Q: The target is an AMP-dependent synthetase/ligase domain-containing protein from Pentapetalae: MILSGENVEPSVIEEAAMRSSLIQQIVVIGQDQRRLGAIIVPNREEVSLEAKKLMSSSSSIQETEAVKKILREELRKWTWDCSFQVNGPVLVVEEAFTVDNGLMTPTMKVKRDQVSSLYRHQIEELYK

The starting binder is a nanobody: EVQLVESGGGLVQAGGSLRLSCVASGITVSGRFFAWYRQPPGNERDWVATILPRTTYYADSVKGRFTVSRDNAKNTLYLQMNSLEPEDTATYYCWDFLNKIWGQGTLVTVSS

Structure prediction before any mutation:
């Protein structure tokens, strides 16, 4: 993956981020962009519990915004020591990446190009 | 063997409505990923909507006016188009992400 002319290995960041109990799956994005972003499948139960705590301390925040805020904090926490940081947009998605839906190989590797293609327009909008 | 067949296009006045259908054969629509695209005359195909099992995404230009749905029993995807504008004039295509198959398209013409 190329970021501002530098070669980035996204799997290093993804493996670090998946140490979080709040992140089920992650795909790092940002090919030819200035900042790395991510597509995240959250662990729904764990993230919902944290979102409810945040919503109870803020009367105006919606669950979708609370989830995004929590996941951004988790990314920063777990990827702090990586050579490249995920400082760009985060897309939170509900569909897990599976062999059955064509987004994962039978060897349990996420198909980065297929996931990026599926969400291409959402990614483009986020990087505007 | 996999085919997508769009229908329901036609001529409609601005402000009007149409419902497009995309009938699948050789695959099931349940649990799979599809999209609607459109190609205005003389232009490239533009994305309209993405249809996931539990989520839909819409282009900003159609949000609030267009609604996607699926009927698993009829193996059919729908695009309900309301408040149509002349800029919506295009050939509309459905797209299967997994098999990378386009339908033949259905022409929608919106007169002012």
């Amino acid at each position: 993956m190329i970021l501002s002319g530098e070669n980035v290995e996204p799997s290093v960041i993804e493996e670090a981020a998946m140490r979080s109990s709040l992140i089920q799956q992650i795909v790092v994005i940002g090919q030819d962009q200035r900042r790395l972003g991510a597509i995240i499948v959250p662990n729904r139960e764990e993230v919902s519990l944290e979102a409810k705590k945040l919503m109870s301390s803020s009367s105006s925040i919606q669950e979708t915004e609370a989830v995004k805020k929590i996941l951004r904090e988790e990314l920063r926490k777990w990827t702090w020591d990586c050579s490249f940081q995920v400082n760009g947009p985060v897309l939170v998605v509900e569909e897990a990446f599976t062999v059955d839906n064509g987004l994962m190989t039978p060897t349990m590797k996420v198909k980065r190009d297929q996931v990026s293609s599926l969400y291409r327009h959402q990614i483009e909008e986020l990087y505007k | 063997e996999v085919q997508l067949v769009e229908s329901g296009g036609g001529l409609v006045q601005a402000g009007g409505s149409l419902r497009l259908s995309c009938v699948a054969s050789g695959i099931t629509v349940s649990g799979r990923f599809f999209a609607w695209y459109r190609q205005p005359p003389g232009n490239e195909r533009d994305w309209v909507a993405t249809i996931l099992p539990r989520t839909t995404y819409y282009a900003d230009s159609v949000k609030g006016r267009f609604t996607v749905s699926r009927d698993n029993a009829k193996n059919t995807l729908y695009l309900q188009m309301n408040s149509l504008e002349p800029e919506d004039t295009a050939t509309y295509y459905c797209w299967d992400f997994l098999n990378k198959i386009w339908g033949q398209g259905t022409l929608v013409t919106v007169s002012s």

Where do they meet?

A: Numbering sequentially along each chain, the site spans the target's loop residues Glu94, Glu95 and Asp100 to Leu103, plus helical residues between Gln114 and Glu125. The binder contributes all three CDR loops, while its framework Tyr37 and Trp47 meet target His121. Every structure and binding effect here is computed rather than measured.

Q: In the binder's CDR2, Tyr57 rests against target Tyr119 and Gln122. Is binding lost with Tyr57 to Ser?

A: Yes, predicted binding declines sharply, and no reliable pose emerges. Serine is probably too small to replace the ring.

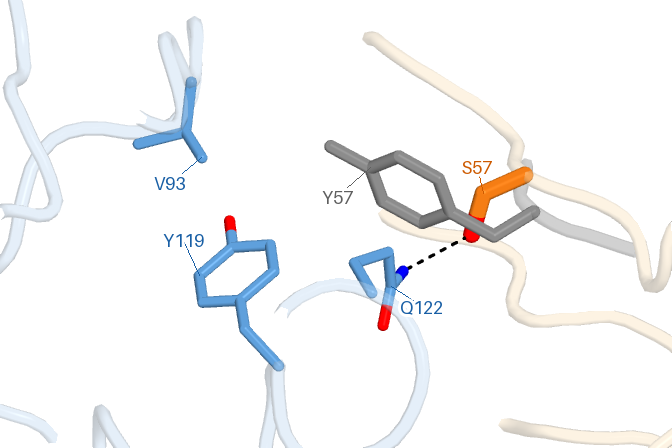
Tyr57 to Ser, with the old side chain gray, the new one orange, and target Val93, Tyr119 and Gln122 blue. Dashes in these pictures mark polar contacts in a single prediction; a bond that most other predictions lack is treated as absent in the text.

Q: Leu52, also in CDR2, contacts target Glu95, Leu118 and Tyr119. Can Leu52 to Gln be regarded as beneficial?

A: No, it is predicted to be very detrimental. The binder's placement becomes uncertain, perhaps because a polar amide suits this largely hydrophobic patch poorly.

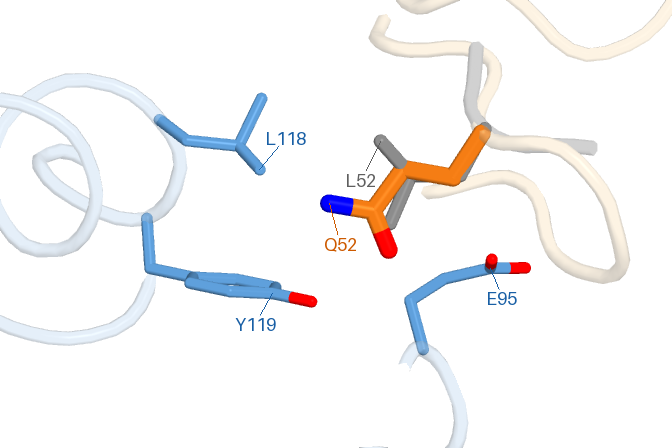
Leu52 to Gln, overlaid on the earlier pose, with target Glu95, Leu118 and Tyr119.

Q: Neighbouring Pro53 leans on target Glu95. Will the target be bound less tightly after Pro53 to Ala?

A: Yes, less tightly in the prediction. Ala53 and binder Thr55 both gain backbone hydrogen bonds to Glu95, so the contacts don't explain the decline.

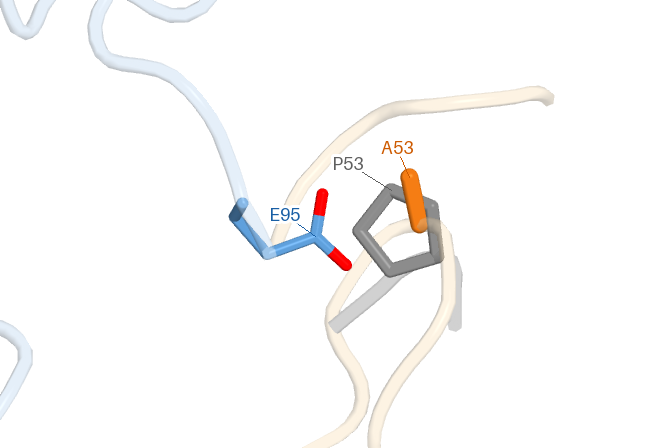
Pro53 to Ala beside target Glu95.

Q: Leu52 and Tyr57 share target Tyr119 as a partner. How would Leu52 to Ile with Tyr57 to Leu change engagement?

A: The pair greatly weakens modelled engagement. Leu57 keeps the tyrosine's partners and binder Phe97 gains target Ser117, but Ile52 misses target Leu118, and binder Arg54 loses its backbone bond to Glu95. Either mutation could be responsible.

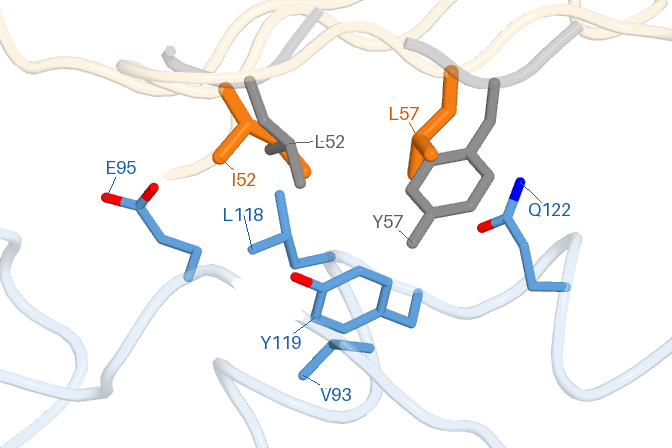
Leu52 to Ile and Tyr57 to Leu, with target Glu95, Leu118, Tyr119 and Gln122.

Q: Tell me if Leu52 to Ala, shortening the side chain that meets target Glu95, Leu118 and Tyr119, compromises binding.

A: Yes, predicted binding is severely compromised, with no dependable pose. A methyl group probably cannot span those residues.

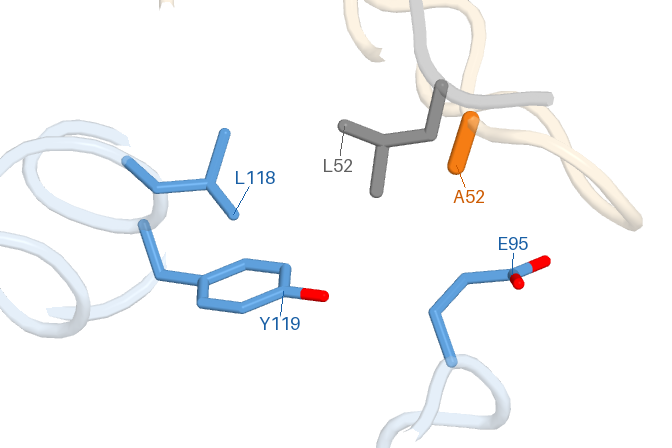
Leu52 to Ala, with target Glu95, Leu118 and Tyr119.

Q: Thr50 in CDR2 only grazes target Leu118. Is binding lost with Thr50 to Pro?

A: Yes, computed binding falls steeply, and the binder cannot be placed with confidence. Proline may distort the backbone leading into the loop.

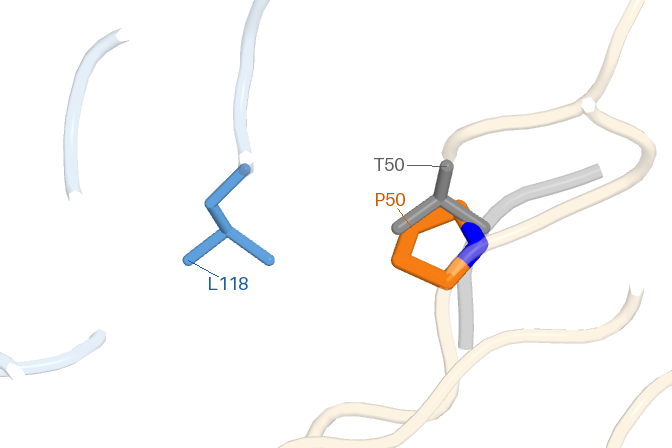
Thr50 to Pro near target Leu118.

Q: Phe33 in CDR1 lies against target Asn101, Leu103 and Leu118. Is Phe33 to His beneficial?

A: No, it is strongly detrimental in the model. His33 keeps Asn101 and Leu118 but loses Leu103, suggesting that a smaller, more polar ring covers the leucines poorly.

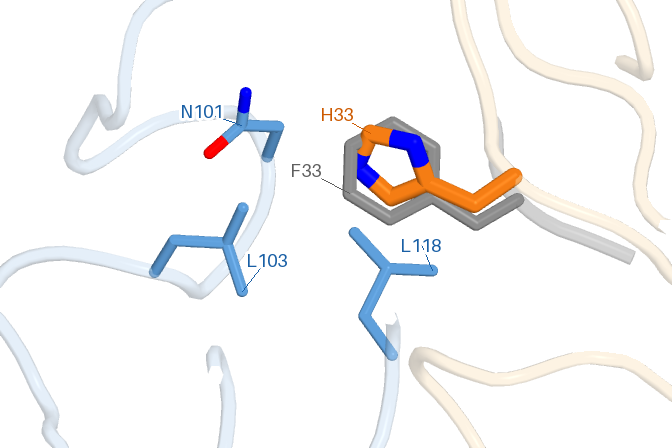
Phe33 to His, with target Asn101, Leu103 and Leu118.

Q: Back at Pro53, which touches target Glu95, will the target be held less tightly after Pro53 to Val?

A: No, more tightly, by prediction, and this becomes the working design. Val53 makes a backbone hydrogen bond to Glu95, which binder Phe33 now also touches. Alanine makes that bond too, so valine's branched shape may be what helps.

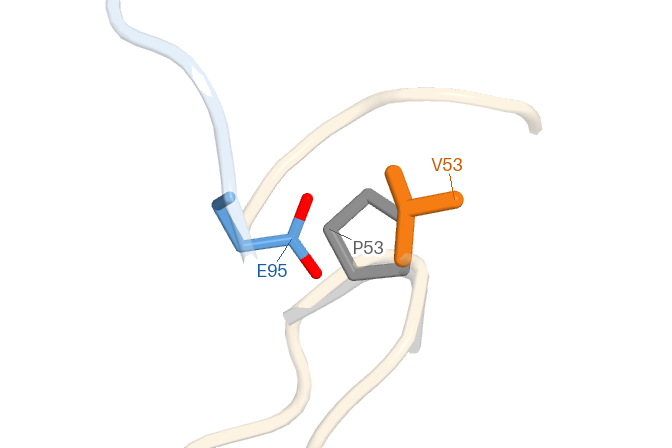
Pro53 to Val beside target Glu95.

Q: Phe33 now meets target Glu95, Asn101, Leu103 and Leu118, while Thr55 in CDR2 skims Glu94 and Glu95. How would Phe33 to Ile with Thr55 to Asn change engagement?

A: They weaken predicted engagement greatly. Ile33 retains only Asn101 and Leu118, binder Leu52 loses Leu118 and Tyr119, and Asn55 stays marginal. The missing ring is a plausible cause, though it isn't isolated.

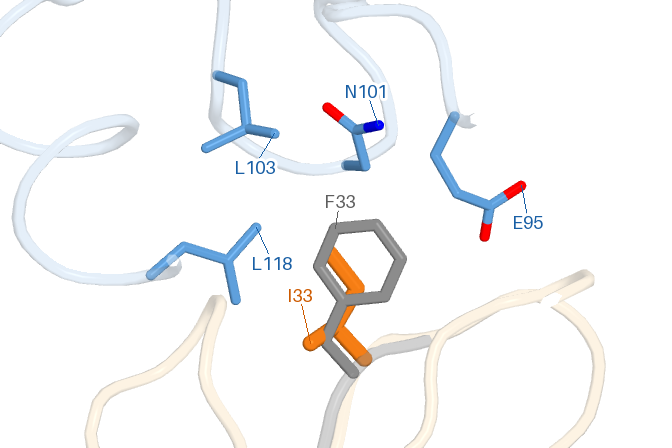
Phe33 to Ile, with target Glu95, Asn101, Leu103 and Leu118.

Q: Val53 has its backbone bond to target Glu95. Tell me if Val53 to Arg compromises binding.

A: Yes, modelled binding suffers. Arg53 forms a salt bridge with Glu95, but that residue loses its contact with binder Leu52 and its backbone bond with Arg54. The long side chain may unsettle its neighbours.

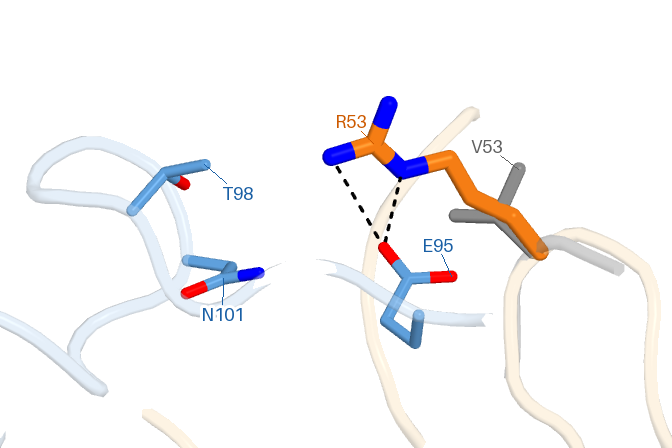
Val53 to Arg, with target Glu95, Thr98 and Asn101.

Q: Thr55 hardly reaches target Glu94 and Glu95, and Lys100 in the binder's CDR3 hydrogen-bonds to target Gln114. Is binding lost with Thr55 to Ser plus Lys100 to Gln?

A: No, predicted binding improves, and both join Val53 in the working design. Ser55 gains a backbone hydrogen bond to Glu95 and binder Arg54 settles against Glu94, while Gln100 only brushes Gln114. A closer CDR2 fit may explain it, but neither mutation can be credited alone.

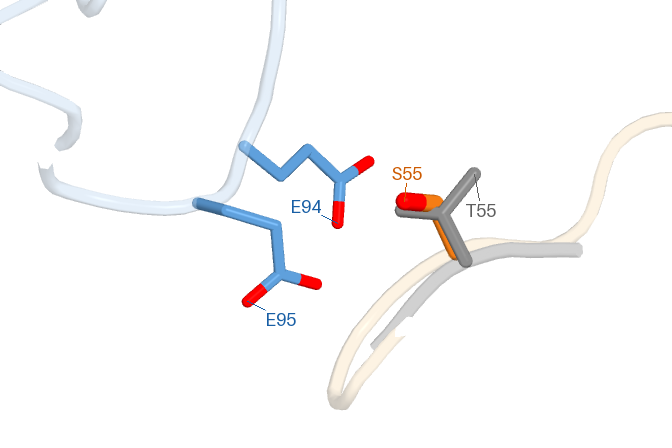
Thr55 to Ser, with target Glu94 and Glu95.

Q: Phe97 in CDR3 covers target Leu103, Gln114 and Leu118, and Tyr57 covers Tyr119 and Gln122. Can Tyr57 to Leu with Phe97 to Gln be considered beneficial?

A: No, the computed effect is highly detrimental. Gln97 hydrogen-bonds to Gln114 but loses Leu103, Leu57 loses Gln122, and binder Arg54 no longer rests on Glu94. One new bond probably cannot repay the loss of two rings.

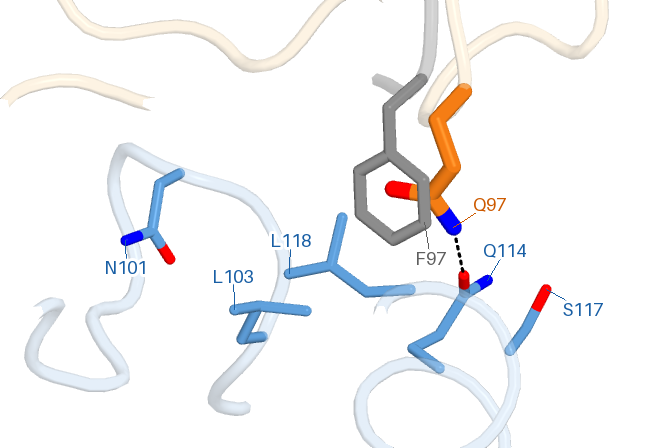
Phe97 to Gln, with target Leu103, Gln114 and Leu118.

Q: Arg54 in CDR2 forms a salt bridge with target Glu94 and a backbone bond to Glu95. Will binding be looser after Arg54 to Pro?

A: Yes, it is expected to be far looser, and no convincing pose appears. Proline lacks a backbone NH and restricts the loop, either of which could disrupt bonding to Glu95.

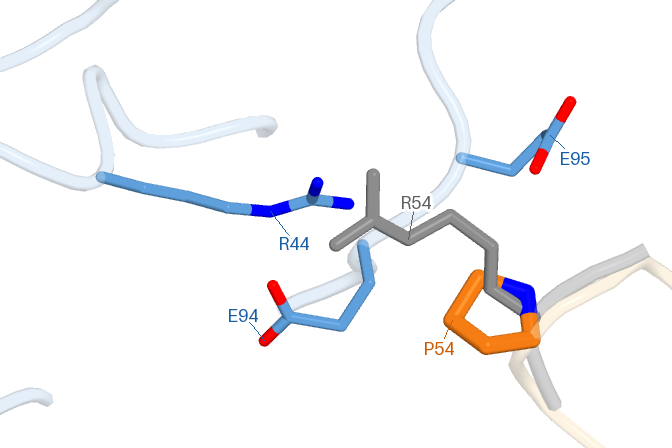
Arg54 to Pro, with target Arg44, Glu94 and Glu95.

Q: How would Phe33 to His change engagement now that the ring touches target Glu95 as well as Asn101, Leu103 and Leu118?

A: It again weakens predicted engagement greatly. His33 hydrogen-bonds to Glu95, but both it and binder Phe97 lose Leu103. Binder Ser55 loses its bond to Glu95, and Arg54 its packing against Glu94. Hydrophobic coverage seems to matter more here than an added polar contact.

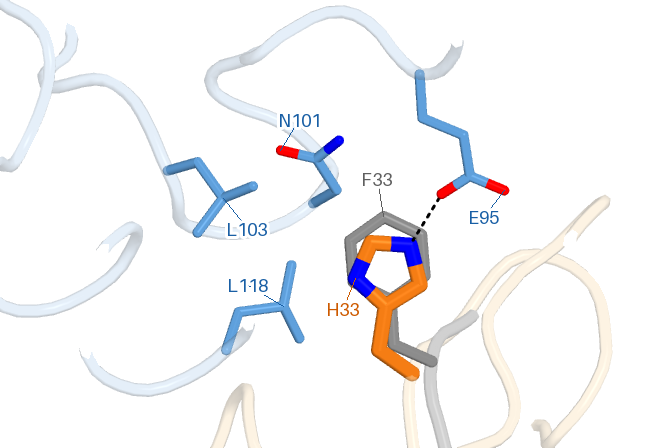
Phe33 to His, with target Glu95, Asn101, Leu103 and Leu118.

Q: Leu52 sits among target Glu95, Leu118 and Tyr119, while Leu98 in CDR3 just skirts target Asp100 to Gly102. Tell me if Leu52 to Phe with Leu98 to Ser compromises binding.

A: Yes, severely in the prediction, leaving no trustworthy pose. Phenylalanine may be too bulky there, though the serine could also contribute.

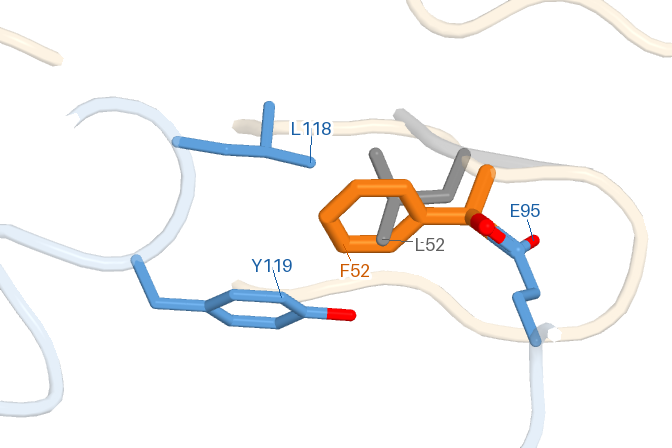
Leu52 to Phe, with target Glu95, Leu118 and Tyr119.

Q: Arg54 lies along target Glu94 and Glu95, pairing its charge with the former. Is binding lost with Arg54 to His?

A: No, predicted binding is roughly preserved, though the working design keeps arginine. His54 gives up Glu94 but retains the packing and backbone bond with Glu95. Together with the proline result, this suggests the backbone matters more than the salt bridge.

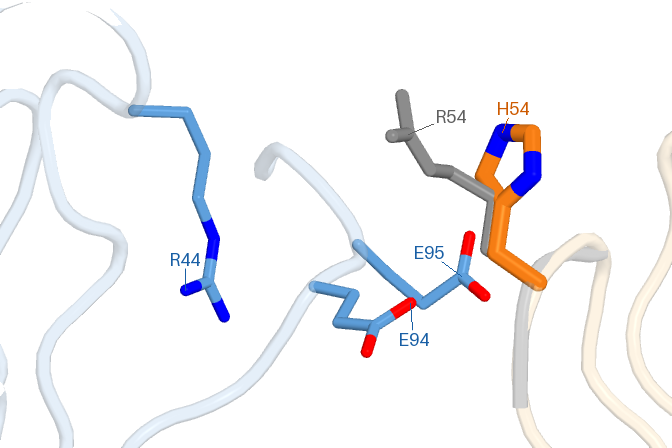
Arg54 to His, with target Arg44, Glu94 and Glu95.

Q: Between them, Leu52 and Tyr57 cover target Glu95, Leu118, Tyr119 and Gln122. Can Leu52 to Gln with Tyr57 to Arg be regarded as beneficial?

A: No, it is modelled as very detrimental. Yet Gln52 hydrogen-bonds to Glu95 and Tyr119, and Arg57 to Gln122 and the backbone of Leu118. Stripping water from these polar groups may cost more than their bonds return.

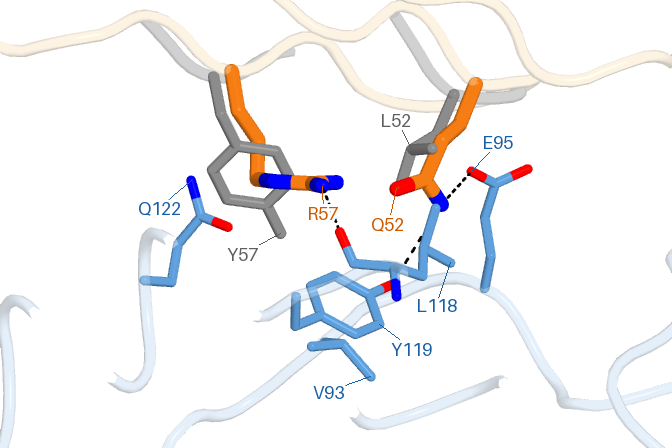
Leu52 to Gln and Tyr57 to Arg, with target Glu95, Leu118, Tyr119 and Gln122.

Q: Which design comes out best overall?

A: The one carrying Pro53 to Val, Thr55 to Ser and Lys100 to Gln. It has a confidently modelled interface and is predicted to bind far better than the start: EVQLVESGGGLVQAGGSLRLSCVASGITVSGRFFAWYRQPPGNERDWVATILVRSTYYADSVKGRFTVSRDNAKNTLYLQMNSLEPEDTATYYCWDFLNQIWGQGTLVTVSS

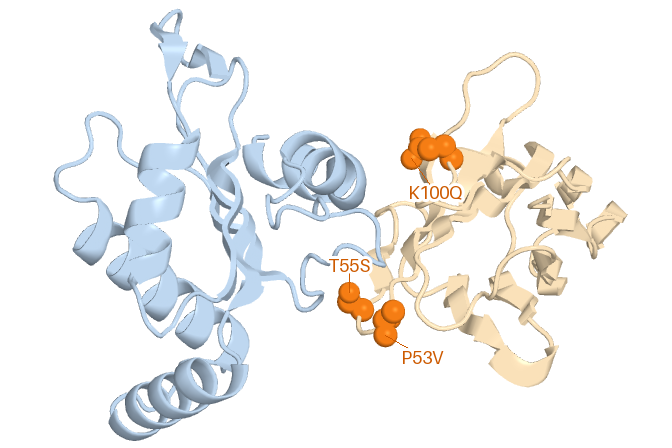
The final complex, with the target pale blue, the binder pale orange and the mutated side chains as orange spheres.

Q: What does this target want from a binder?

A: The predictions favor hydrophobic cover over target Leu103, Leu118 and Tyr119. In the binder, that means phenylalanine at 33, leucine at 52, tyrosine at 57 and probably phenylalanine at 97, which is only changed in a pair. They also favor backbone hydrogen bonds from binder positions 53 to 55 to target Glu95, with valine at 53, arginine or histidine at 54, and serine at 55 alongside glutamine at 100.

They argue against proline at 50 or 54, alanine or arginine at 53, and smaller or more polar replacements for the hydrophobic side chains, even when those add hydrogen bonds.